The target is bacterial adenylate kinase.

Target sequence: MNLIFLGPPGAGKGTVASKLVATAGLEHLSTGDMLREEMKKGTELGKLAKQYIEEGKLVPDSVIIDMVKGRLSKTQAGIMFDGFPRTVAQAEALDAIAKIDAVINLYTTVDVVVERIGGRRLCRQCGAVYNVSWYKEETCEKCGGELYTRADDTEETIRKRFDVYLAETAPLVEYYKAKGLVHDIDANGDIQTKVDAISEIIERVK

Starting minibinder: DRRERARELFRELARSLPGYAEPFEARRPEVVAALKSPDMEQPYRDLRALFSEFPDGDQLTLILDAVVERLRQ

All structures and binding outcomes described here are computed, and none has been measured.

## Variant 1: D56A

The replacement D56A, in the loop between binder helices 3 and 4, is predicted to be neutral. Aspartate rests against target L58, and alanine does the same. This contact with a hydrophobic side chain apparently has no need of the carboxylate. The starting design remains the running best.

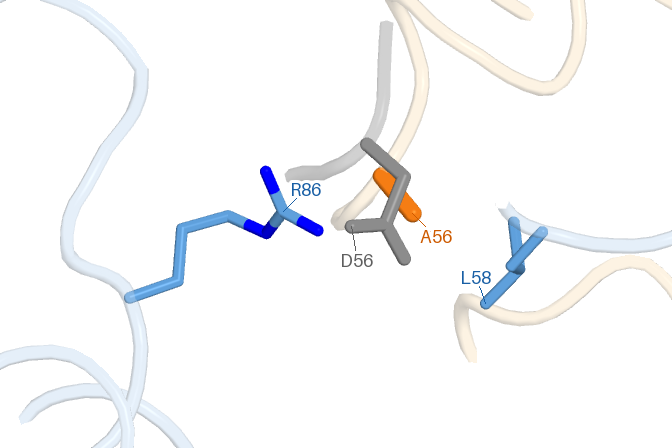
D56A beside target L58 and R86, with the old side chain in gray, the new one in orange and target residues in blue. In every panel, a dashed line is a polar contact in that particular model; only those that persist from model to model count as bonds in the text.

## Variant 2: E12D and G19Q

With E12D in binder helix 1 and G19Q in the following loop, the modelled interface improves. Neither residue at position 12 makes a steady target contact, while Q19 grazes target L58, which glycine did not. Elsewhere, binder S16 gains a hydrogen bond to the backbone of target G56, and binder L62 loses contact with target M39. The benefit may reflect a small shift in how the binder sits, but cannot be assigned to either replacement. Both enter the running best.

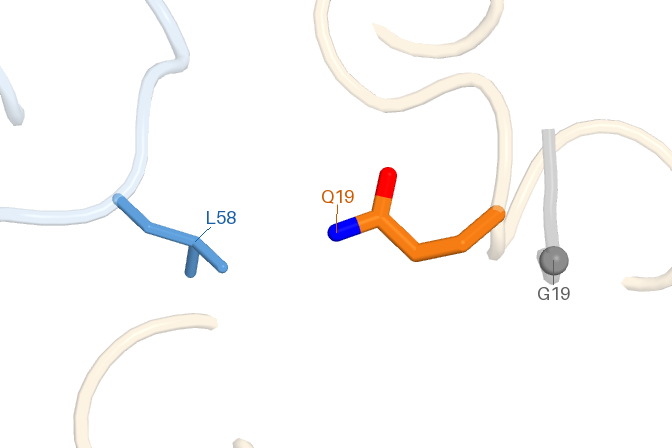
G19Q near target L58, with the old binder laid onto the new pose.

## Variant 3: A26I and Q42A

Pairing A26I in helix 2 with Q42A in helix 3 leaves predicted binding about the same. The larger isoleucine just reaches target D152, and position 42 brushes target R124 as either glutamine or alanine. Such marginal contacts probably contribute little, and the pair is not retained.

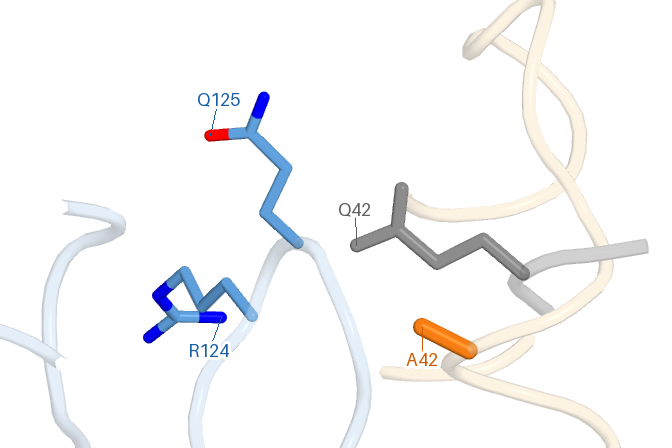
Q42A beside target R124 and Q125.

## Variant 4: P43L

P43L, in helix 3, is expected to leave affinity essentially unchanged. Neither proline nor leucine engages the target steadily. Binder L17 gains contact with target K57, while binder L50 and A66 lose their respective contacts with target D152 and E54. These distant changes may offset one another, and the running best keeps P43.

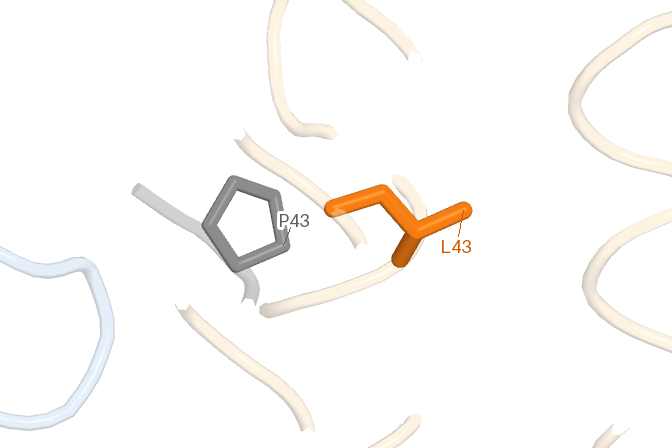
P43L, with the old binder laid onto the new pose and no target residue close enough to draw.

## Variant 5: S16E

S16E, in helix 1, is predicted to impair binding. Serine forms a hydrogen bond with the backbone of target G56, whereas glutamate finds no lasting partner. A short hydroxyl side chain can donate a hydrogen bond at close range, which the longer carboxylate cannot, so loss of this bond is the likely cause. S16 stays.

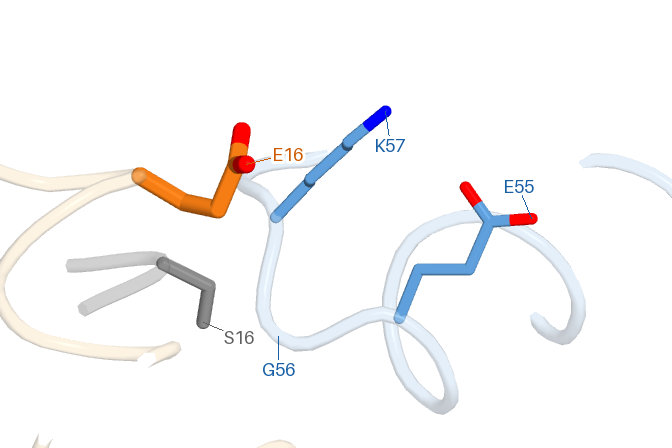
S16E alongside target E55, G56 and K57.

## Variant 6: L60F

With L60F in helix 4, the modelled interface deteriorates. Leucine has no steady target contact, and phenylalanine reaches target L58, but binder L17 loses its own contact with that residue. The aromatic ring may displace an existing partner, so a new hydrophobic contact need not be a net gain. L60 is retained.

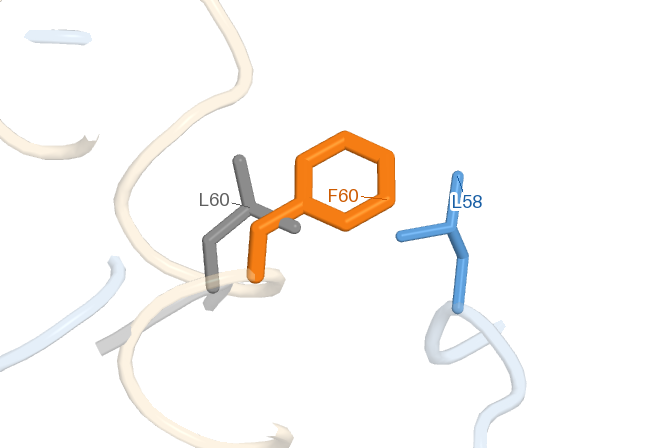
L60F next to target L58.

## Variant 7: D58T and Q59D

The adjacent helix 4 replacements D58T and Q59D are predicted to be strongly deleterious. In the running best, binder D58 lies against target T31 and G32 and hydrogen-bonds to the G32 backbone. Binder Q59 fits against target L35, L58 and V59 and hydrogen-bonds to the V59 backbone.

The variant cannot be placed on the target with confidence, so its contacts are unknown. A shorter, charged side chain at position 59 plausibly suits those hydrophobic surroundings poorly, although D58T could also be responsible. Both replacements are discarded.

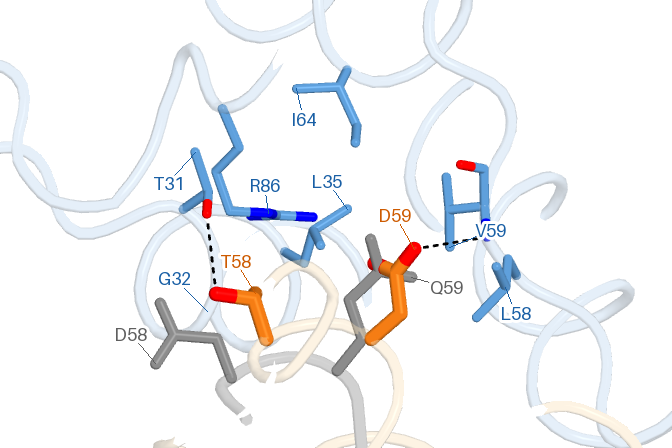
D58T and Q59D among target T31, G32, L35, L58, V59, I64 and R86.

## Variant 8: E53D

E53D, in helix 3, is predicted to be neutral. Glutamate forms salt bridges with target R120 and R161. Aspartate pairs with target R150 and R161 and touches P9, but also approaches the like charge of target D152. Binder D58 meanwhile loses its packing and hydrogen bond with target G32. The cluster of arginines seems able to accommodate either acid, with no net advantage from shortening. E53 remains.

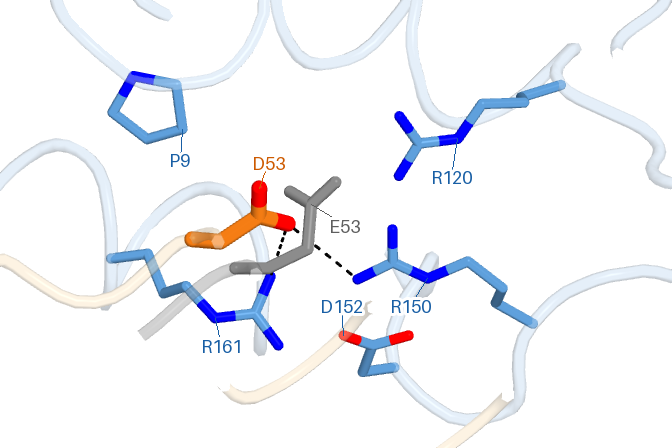
E53D with target P9, R120, R150, D152 and R161.

## Variant 9: A34L and Q42A

Combining A34L in helix 2 with Q42A in helix 3 is expected to enhance affinity. Position 34 has no steady target contact before or after, position 42 still only skims target R124, and binder S16 loses its hydrogen bond to target G56. These contacts do not explain the gain. The neutral result of Q42A with A26I hints at a role for A34L, but neither is tested alone. Both are carried into the running best.

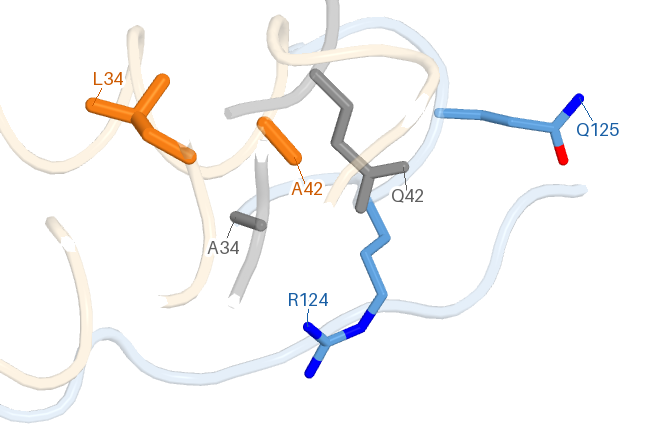
A34L and Q42A, shown with target R124 and Q125.

## Variant 10: R48Y and L62H

R48Y in helix 3 and L62H in helix 4 are together predicted to impair binding severely. Tyrosine removes a positive charge from near target R36 but makes no steady contact itself. Histidine keeps leucine's contacts with target L35, R36 and I53, and adds contact with M39 and a hydrogen bond to the G32 backbone.

On contacts alone, the variant looks favorable. Burying a polar ring in a largely hydrophobic patch may cost more than the new bond returns, though the effect of R48Y cannot be separated. Neither replacement is kept.

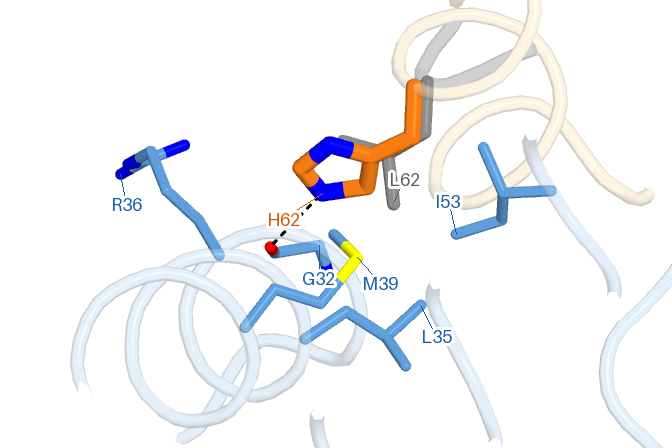
L62H amid target G32, L35, R36, M39 and I53.

## Variant 11: A49E and Q59I

When A49E in helix 3 accompanies Q59I in helix 4, the modelled interface deteriorates sharply. Alanine scarcely reaches target R150, whereas glutamate forms salt bridges with both R120 and R150. Isoleucine still touches target L58 and V59, but loses the L35 contact and the hydrogen bond to the V59 backbone. Its branched, nonpolar side chain cannot reproduce the bonding of an amide, and this loss may outweigh the new salt bridges, although the pair does not isolate it. The running best is unchanged.

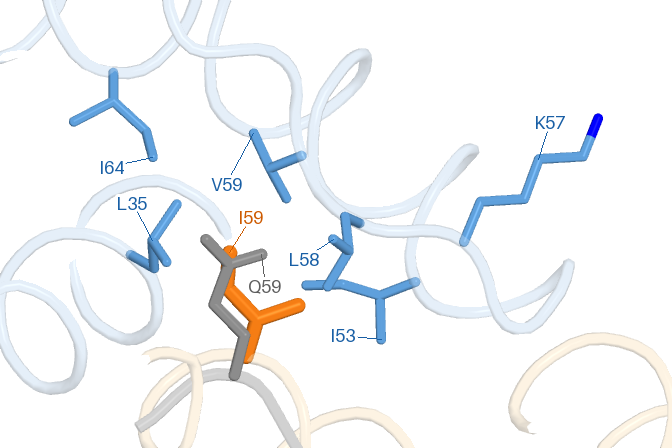
Q59I with target L35, I53, K57, L58, V59 and I64.

## Variant 12: L13E and L50R

L13E in helix 1, together with L50R in helix 3, is expected to reduce affinity. Position 13 loses its faint contact with target G56. Arginine at position 50 preserves the packing against target D152 and adds a salt bridge to it, but also comes close to target R150. Repulsion may offset the attraction, or the loss of hydrophobic L13 may matter. Both leucines stay in the running best.

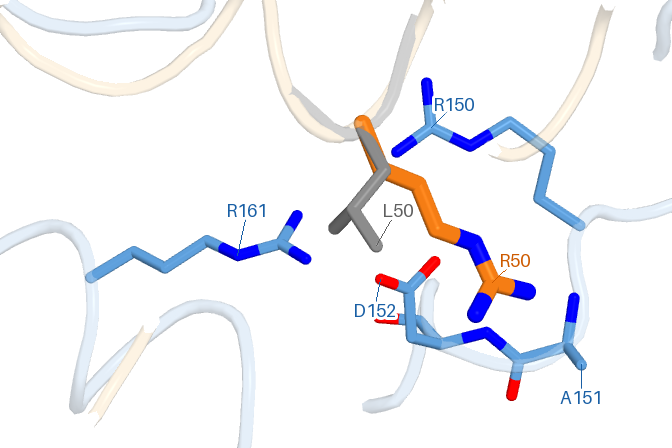
L50R beside target R150, A151, D152 and R161.

## Variant 13: L50Y

L50Y, in helix 3, is predicted to improve binding substantially. Where leucine rests only on target D152, tyrosine lies against both D152 and R161, and its backbone hydrogen-bonds to R161. Binder E53 also gains packing against target R161, and binder S16 recovers its bond to the target G56 backbone. An aromatic ring offers arginine a broad, uncharged face, which probably suits this patch of mixed charge. Y50 joins the running best.

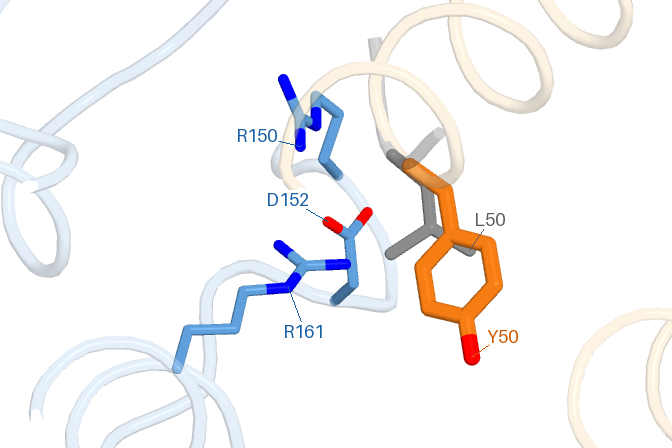
L50Y with target R150, D152 and R161.

## Variant 14: Y50E

At the same helix 3 position, Y50E is predicted to be deleterious. Glutamate still touches target D152, but places two negative charges together and loses both the packing and the backbone hydrogen bond with target R161. This supports the inference that the site prefers a large neutral side chain to a charged one. Y50 is retained.

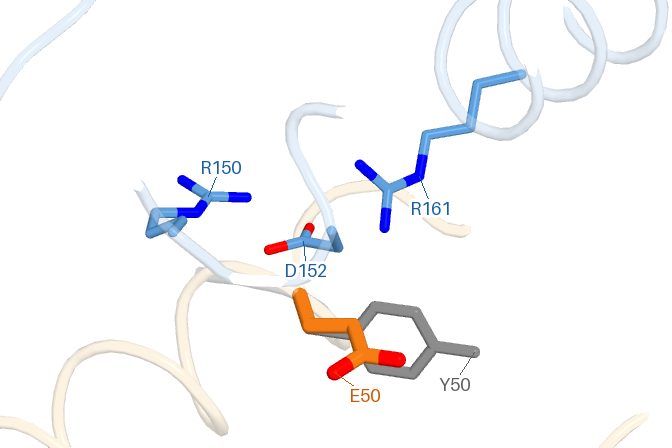
Y50E with target R150, D152 and R161.

## Variant 15: Q59W

Q59W, in helix 4, is expected to reduce affinity greatly. Like isoleucine, tryptophan keeps contact with target L58 and V59 but loses L35 and the bond to the V59 backbone. Binder R5 and L9 now reach target E54, and binder D12 takes over from L13 against target G56. Binder R45 loses its bond to the target C123 backbone, and binder D46 its packing against target Y148.

The bulky ring thus appears to shift the binder as well as removing a specific hydrogen bond. This single replacement gives the most direct evidence for the importance of Q59, which is kept.

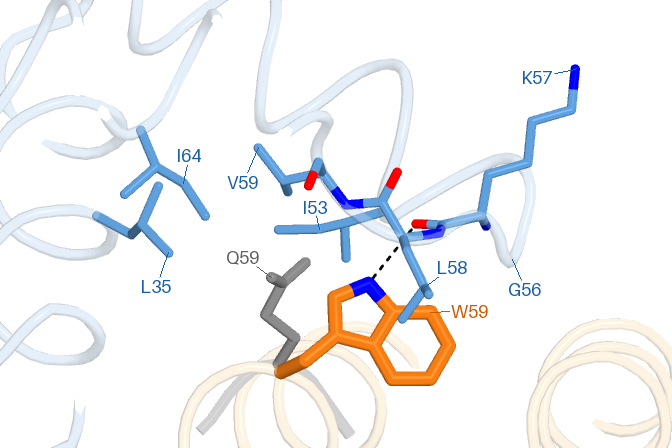
Q59W among target L35, I53, G56, K57, L58, V59 and I64.

## The final design and the target's preferences

The overall best design is variant 13, which carries E12D, G19Q, A34L, Q42A and L50Y. It is predicted to bind far better than the starting design, and its interface is modelled with confidence.

Final sequence: DRRERARELFRDLARSLPQYAEPFEARRPEVVALLKSPDMEAPYRDLRAYFSEFPDGDQLTLILDAVVERLRQ

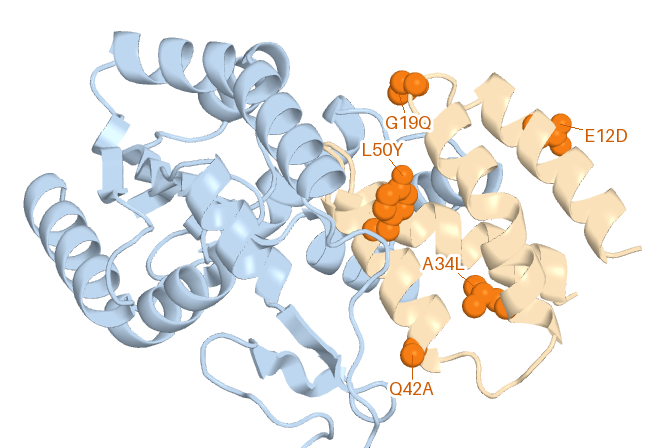
The whole final complex, with the target in pale blue, the binder in pale orange and side chains that differ from the start as orange spheres.

On binder helix 4, the predictions favor glutamine at position 59, where it combines packing against target L35, L58 and V59 with a hydrogen bond to the backbone. They also support keeping binder D58 against target T31 and G32, and hydrophobic L62 against target L35 and I53, although these positions were changed only in paired replacements.

On binder helix 3, they favor tyrosine at position 50 against target D152 and R161, and accept either acid at position 53 among the target's arginines. Near target G56 and L58, they favor a small hydrogen-bonding serine at binder position 16 and room for binder L17. Binder position 56 tolerates alanine.

The changes they disfavor are replacing Q59, putting a charge at position 50, introducing glutamate at 16 or phenylalanine at 60, and possibly placing a polar ring at 62. Extra salt bridges and hydrogen bonds do not reliably improve predicted binding, and are best sought while leaving the fit of helix 4 intact.